The binder covers a largely hydrophobic surface of methylated-DNA--protein-cysteine methyltransferase, a DNA repair protein. Two tyrosine-bearing loops form the middle of this patch, and neighbouring helices add greasy side chains and a polar rim.

Target sequence: MKTAERVYRKLMEVPPGMVVSYGELARAAGLKNGQRAVGRIMSQNPYPVIVPCHRVVMSDGRLGGYGYGGATIKAGILESEGVRVEGGRIRDRSKMYRFPD

Starting minibinder, 94 residues: MSKKNRERYEEFMEKYKDVPNEEIIKEVFKSADKVKDNDQLMSAFILLHVFLVILIQRYKKGLITDKEYKKYYKKYEEATKVIKKILLEFMENN

The binder's third helix lies across target Pro46 to Ile50 and reaches target Tyr68, Ile73 and Ile77. Its fourth helix covers target Val49, Ile50 and Met12, while its N-terminal region meets target Ser43 and Tyr68. All structures and outcomes here are computed predictions, and no binding has been measured. Every substitution is in the binder, and each mutant is compared with the incumbent, the best design so far.

## Asn38Asp

Binder Asn38, in the third helix, only grazes target Tyr47. What Asn38Asp does, basically, is boost predicted binding, and the mutant becomes the incumbent. The aspartate has no stable target contact. Elsewhere, binder Tyr73 gains a hydrogen bond to target Ser80, and binder Lys84 leaves target Met12. The benefit may be indirect or electrostatic.

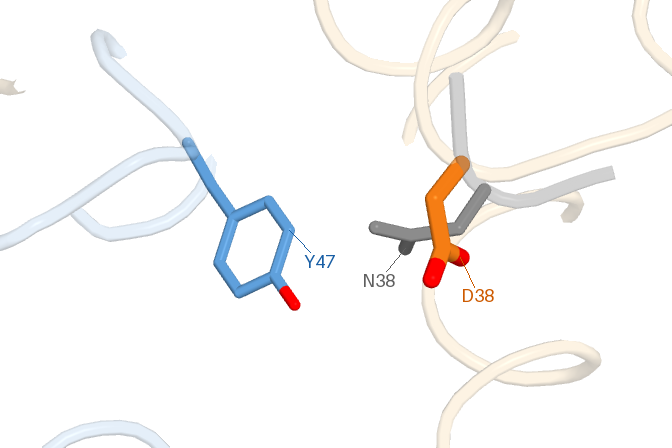
Asn38Asp near target Tyr47, with the old side chain gray, the new one orange and the target blue. Each close-up shows one of several predicted models, with close polar atoms joined by dashes; the text follows the consensus of the predictions, so the two can differ.

## Tyr73Phe

Binder Tyr73, in the fourth helix, rests against target Ser80 and hydrogen-bonds to it. According to the prediction, Tyr73Phe makes the binder far worse at holding the target. No reliable bound arrangement emerges. Phenylalanine lacks only the hydroxyl, which suggests that the hydrogen bond matters.

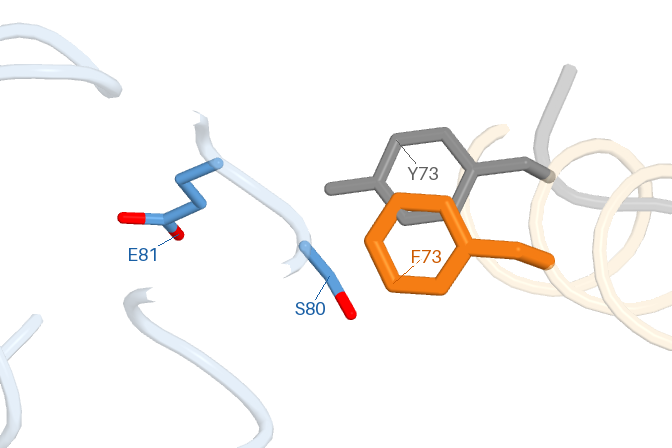
Tyr73Phe with target Ser80 and Glu81.

## Thr80Asn

Binder Thr80, further along that helix, sits against target Ile50. For Thr80Asn, the model expects binding to fall sharply, and it cannot place the binder with confidence. Asparagine is more polar and lacks threonine's methyl group, so it probably makes a poor neighbour for isoleucine.

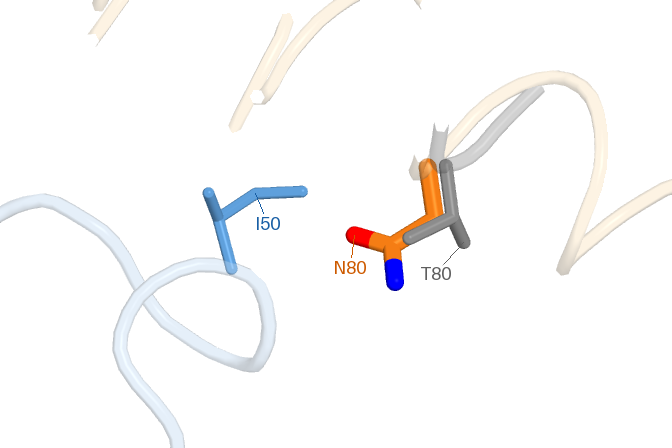
Thr80Asn with target Ile50.

## Met42Gln

Binder Met42, in the third helix, lies over target Pro46 and Tyr47. In the model, Met42Gln renders the binder stickier toward the target, and it is carried forward with Asp38. Glutamine keeps both contacts. Target Tyr47 also gains a hydrogen bond from binder Asp38 and packing from binder Leu41, while binder Ile46 reaches target Tyr68. A polar side chain of similar length may let this stretch settle better.

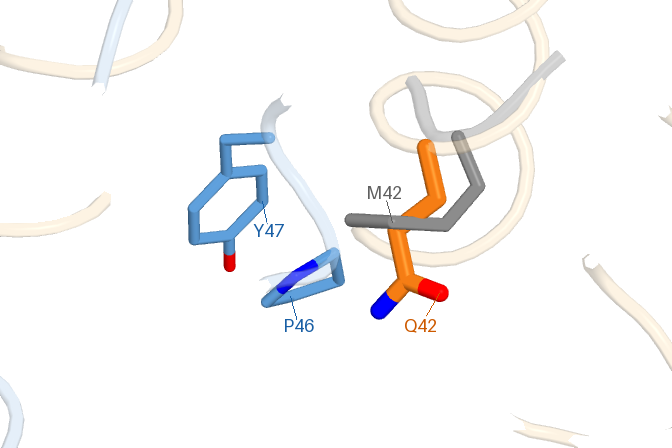
Met42Gln with target Pro46 and Tyr47.

## Tyr69Gln

Binder Tyr69, in the fourth helix, just brushes target Ser80. What Tyr69Gln does is greatly reduce predicted binding. Glutamine makes no lasting contact. Binder Glu92 gains a salt bridge to target Arg9, but binder Met1, Tyr9 and Ile56 each lose some packing. The tyrosine may support the binder's own shape.

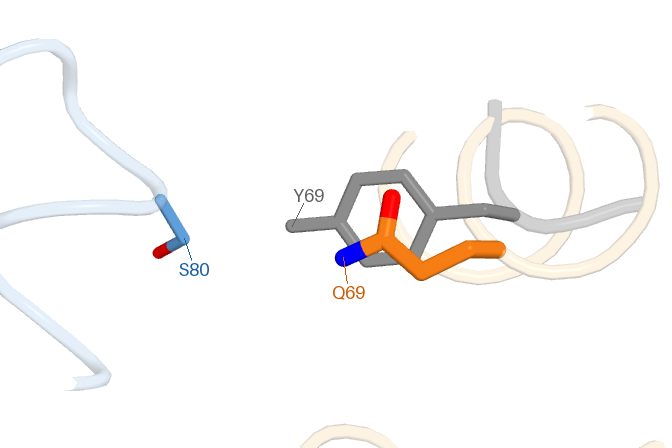
Tyr69Gln with target Ser80.

## Asp38Thr

In the incumbent, binder Asp38 hydrogen-bonds to target Tyr47. With Asp38Thr, the binder is expected to bind less tightly. Threonine hardly reaches the tyrosine, and binder Ile83 loses touch with target Ile50. A carboxylate is plausibly the better partner for the tyrosine's hydroxyl.

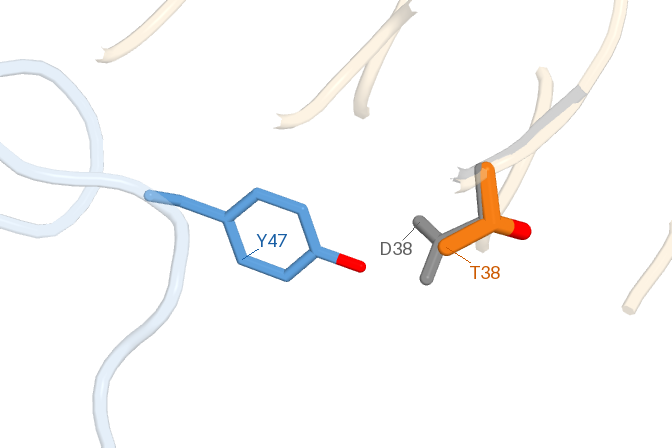
Asp38Thr with target Tyr47.

## His49Phe

Binder His49, midway along the third helix, nestles among target Pro48, Val49, Tyr66 and Tyr68. According to the prediction, His49Phe makes the binder worse at holding the target. Phenylalanine keeps those neighbours and adds target Ile73 and Ile77, but binder Tyr9 no longer packs against target Tyr68 and Gly69. The larger ring may gain its contacts at the expense of the fit nearby.

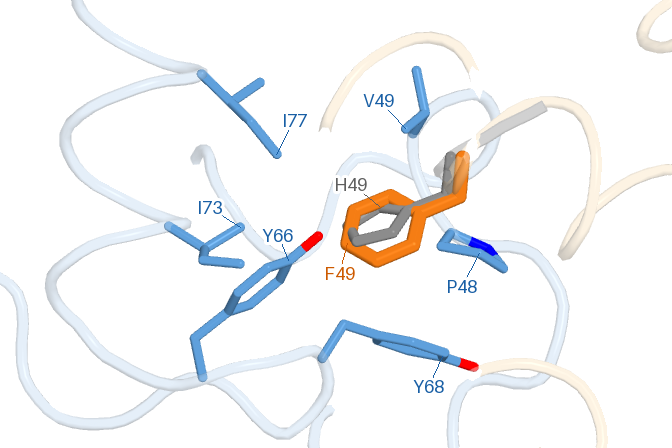
His49Phe with target Pro48, Val49, Tyr66, Tyr68, Ile73 and Ile77.

## Leu87Val

Binder Leu87, in the fourth helix, spans target Met12 and Tyr47. For Leu87Val, the model expects binding to fall steeply. Valine touches target Tyr47 and Ile50 but misses Met12, and binder Met1 and Tyr9 lose packing, although other contacts form. Leucine's longer reach seems to matter, and valine is also less comfortable in a helix.

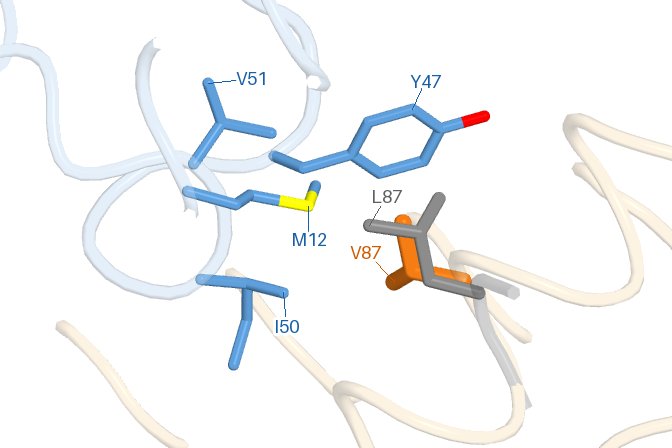
Leu87Val with target Met12, Tyr47, Ile50 and Val51.

## Phe45Tyr

Binder Phe45, in the third helix, presses against target Tyr47, Pro48 and Ile50. As modelled, Phe45Tyr renders the binder much less sticky toward the target. Tyrosine keeps target Tyr47 and Ile50, loses Pro48 and forms no hydrogen bond across the interface. The added hydroxyl probably crowds a tight, nonpolar spot.

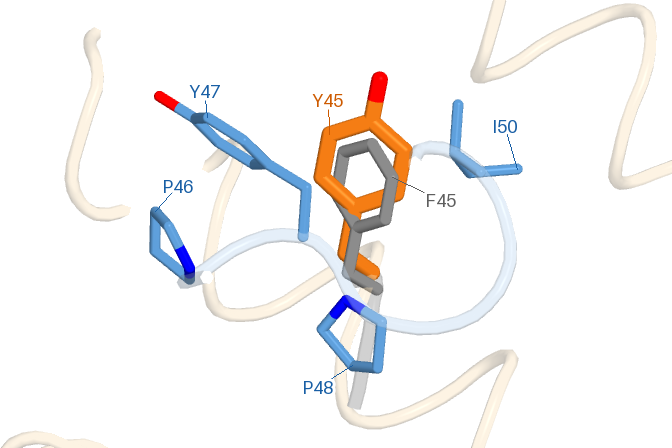
Phe45Tyr with target Pro46, Tyr47, Pro48 and Ile50.

## Met1Trp

Binder Met1, in the N-terminal loop, touches target Gly67 and Tyr68 and shares a backbone hydrogen bond with target Ser43. With Met1Trp, the binder is expected to bind far less tightly. Tryptophan keeps the backbone bond and adds a hydrogen bond to target Tyr68, but leaves Gly67. Binder Tyr9, Ile46 and Ile56 also lose contacts, suggesting that the bulky ring disturbs the wider fit.

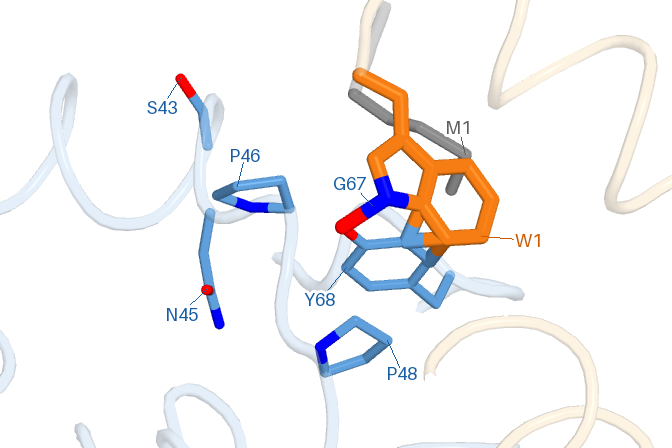
Met1Trp with target residues including Ser43, Gly67 and Tyr68.

## Leu52Tyr

Binder Leu52, in the third helix, meets target Ile77. The basic effect of Leu52Tyr is a large drop in predicted binding. Tyrosine retains that contact and hydrogen-bonds to target Ser80, while binder Tyr9 and Ile46 lose target Gly69 and Tyr68, respectively. The new bond apparently cannot pay for accommodating a larger side chain.

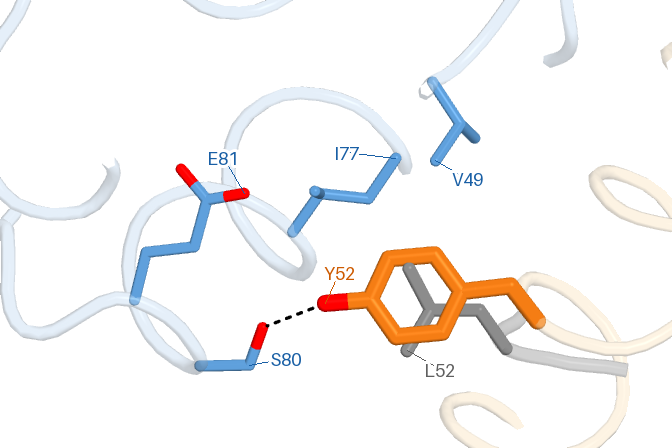
Leu52Tyr with target Val49, Ile77, Ser80 and Glu81.

## Tyr9Trp

Binder Tyr9, in the first helix, lies against target Tyr68 and Gly69. According to the prediction, Tyr9Trp makes the binder much worse at holding the target. Tryptophan keeps only Tyr68, and binder Ile56 parts from target Ser80. The broader ring may fit this loop less closely.

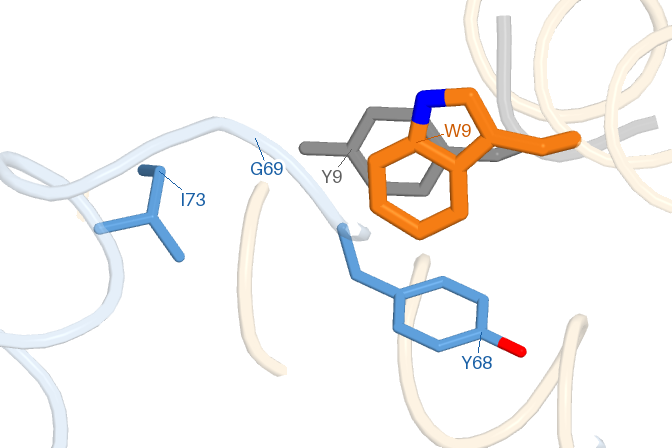
Tyr9Trp with target Tyr68, Gly69 and Ile73.

## Tyr69His

Binder Tyr69 has only its glancing contact with target Ser80. For Tyr69His, the model expects binding to fall a long way. Histidine finds no steady partner, and binder Tyr9 loses target Gly69. As with glutamine here, direct contacts do not explain so large a loss.

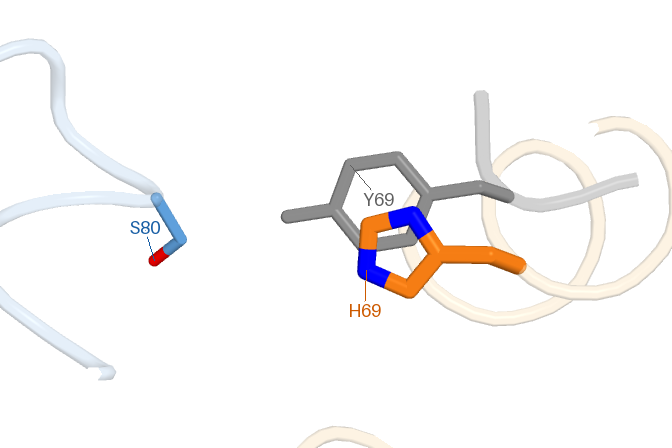
Tyr69His with target Ser80.

## Tyr73Glu

Binder Tyr73 offers target Ser80 both packing and a hydrogen bond. In the prediction, Tyr73Glu renders the binder far less sticky toward the target. Glutamate scarcely touches the serine, and binder Tyr9 and Ile56 lose contacts. Taken with Tyr73Phe, this suggests that the position needs ring and hydroxyl together.

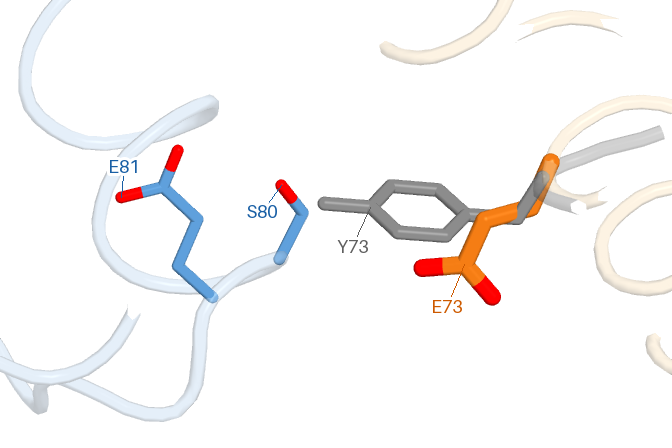
Tyr73Glu with target Ser80 and Glu81.

## Leu52Ala

Binder Leu52 provides hydrophobic cover for target Ile77. With Leu52Ala, the binder is expected to bind much less tightly. The modelled complex is too uncertain for its contacts to be read. Alanine probably leaves a gap where tyrosine is too large, pointing to a need for medium size.

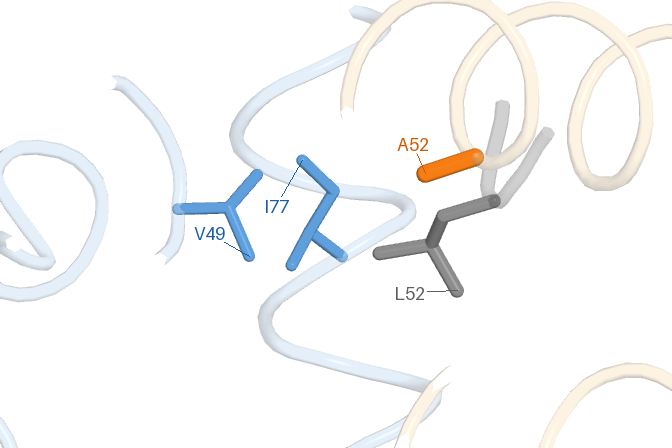
Leu52Ala with target Val49 and Ile77.

## Phe45Ala

The ring of binder Phe45 contacts target Tyr47, Pro48 and Ile50. What Phe45Ala does is greatly boost predicted binding, and it joins Asp38 and Gln42 in the incumbent. Alanine touches only target Tyr47, but its neighbours adjust. Binder Asp38 now also packs against that tyrosine, binder Ile46 reaches target Pro48, and binder Leu48 moves from target Ile50 to Val49. Removing the ring likely lets the helix seat better, consistent with crowding in Phe45Tyr.

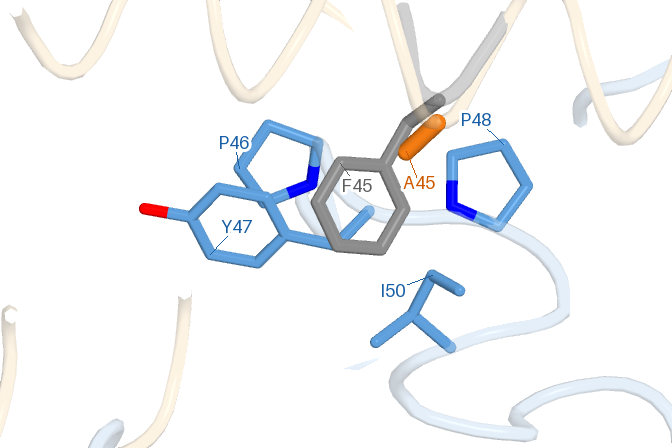
Phe45Ala with target Pro46, Tyr47, Pro48 and Ile50.

## Met1His

In the new incumbent, binder Met1 still contacts target Ser43, Gly67 and Tyr68. According to the prediction, Met1His makes the binder hardly better or worse at holding the target, so the incumbent stays. Histidine has no persistent contact. However, binder Asn5 picks up target Pro46 and Tyr68, and binder Arg6 meets target Gly67, which may compensate.

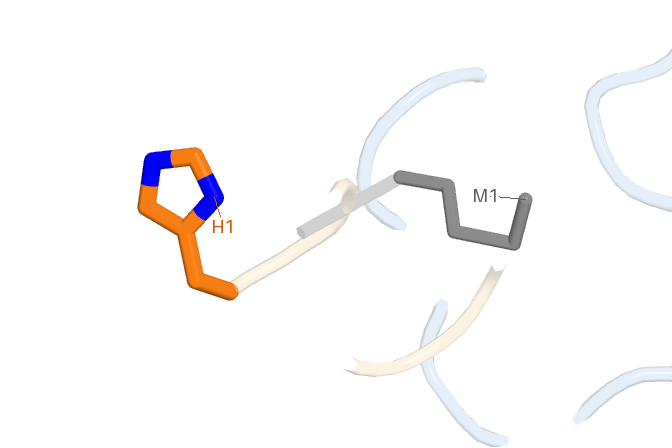
Met1His, with the old binder laid onto the new pose and no target residue near enough to draw.

## Leu41Val

Binder Leu41, in the third helix, leans on target Tyr47. For Leu41Val, the model expects binding to hold roughly level, and the substitution is not kept. Valine preserves the contact, while binder Leu88 replaces Leu87 against target Met12. Either aliphatic side chain appears adequate beside this tyrosine.

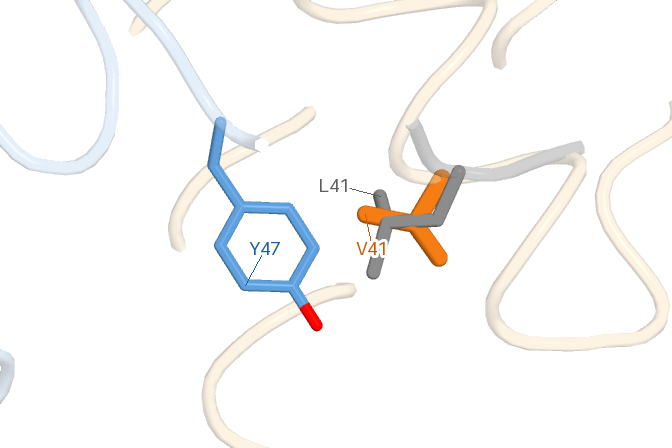
Leu41Val with target Tyr47.

## Met1Ile

Binder Met1 holds target Ser43 through its backbone and rests on target Gly67 and Tyr68. With Met1Ile, the binder is expected to bind about as tightly, and the incumbent is unchanged. Isoleucine reproduces all these contacts, presumably because it is similarly sized and nonpolar.

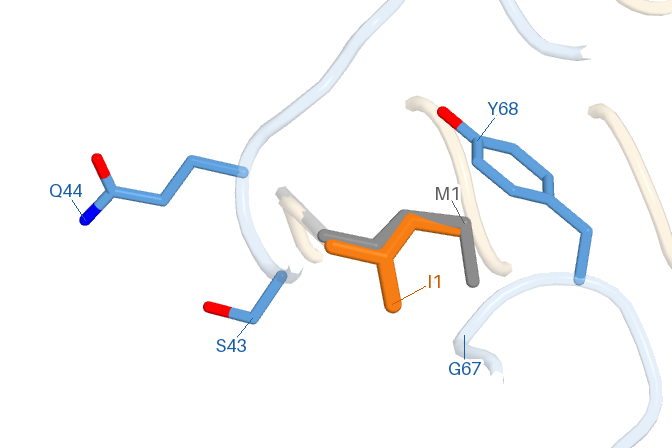
Met1Ile with target Ser43, Gln44, Gly67 and Tyr68.

## The overall design

The highest-ranked variant combines Asn38Asp, Met42Gln and Phe45Ala, and its predicted binding is far better than that of the starting design.

Its sequence: MSKKNRERYEEFMEKYKDVPNEEIIKEVFKSADKVKDDDQLQSAAILLHVFLVILIQRYKKGLITDKEYKKYYKKYEEATKVIKKILLEFMENN

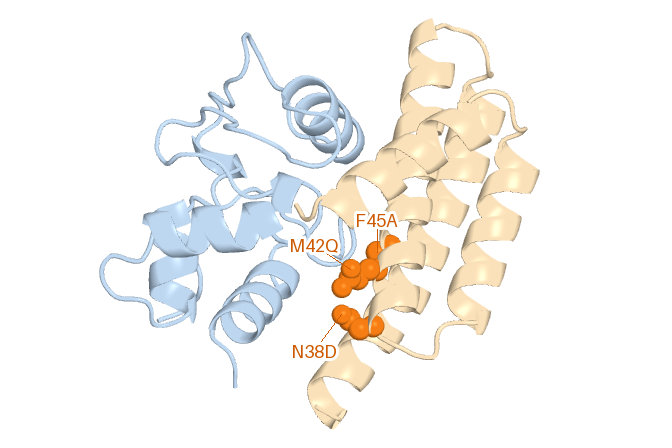
The whole complex, with the target pale blue, the binder pale orange and the side chains that differ from the start as orange spheres.

## What this target wants

The predictions favor a binder whose third helix fits without crowding over the target loop from Pro46 to Ile50. Around target Tyr47, they prefer a small alanine at binder position 45, glutamine at 42 and aspartate at 38, with either leucine or valine at 41. Between the two target loops, histidine is favored over phenylalanine at binder position 49.

The surrounding hydrophobic contacts appear sensitive to size and shape. The favored pairings are binder Leu52 with target Ile77, binder Thr80 with target Ile50, and binder Leu87 with target Met12 and Tyr47. At the edges, the predictions favor tyrosine at binder position 9 against target Tyr68 and Gly69, at 73 for its hydrogen bond to target Ser80, and at 69 despite little direct contact. Binder position 1 accepts methionine, isoleucine or histidine.

The predictions argue against oversized rings at binder positions 1, 9, 45 and 52, against shortening the leucines at 52 and 87, and against asparagine at 80. They favor side chains that preserve their neighbours' packing over those that add a contact or hydrogen bond at its expense.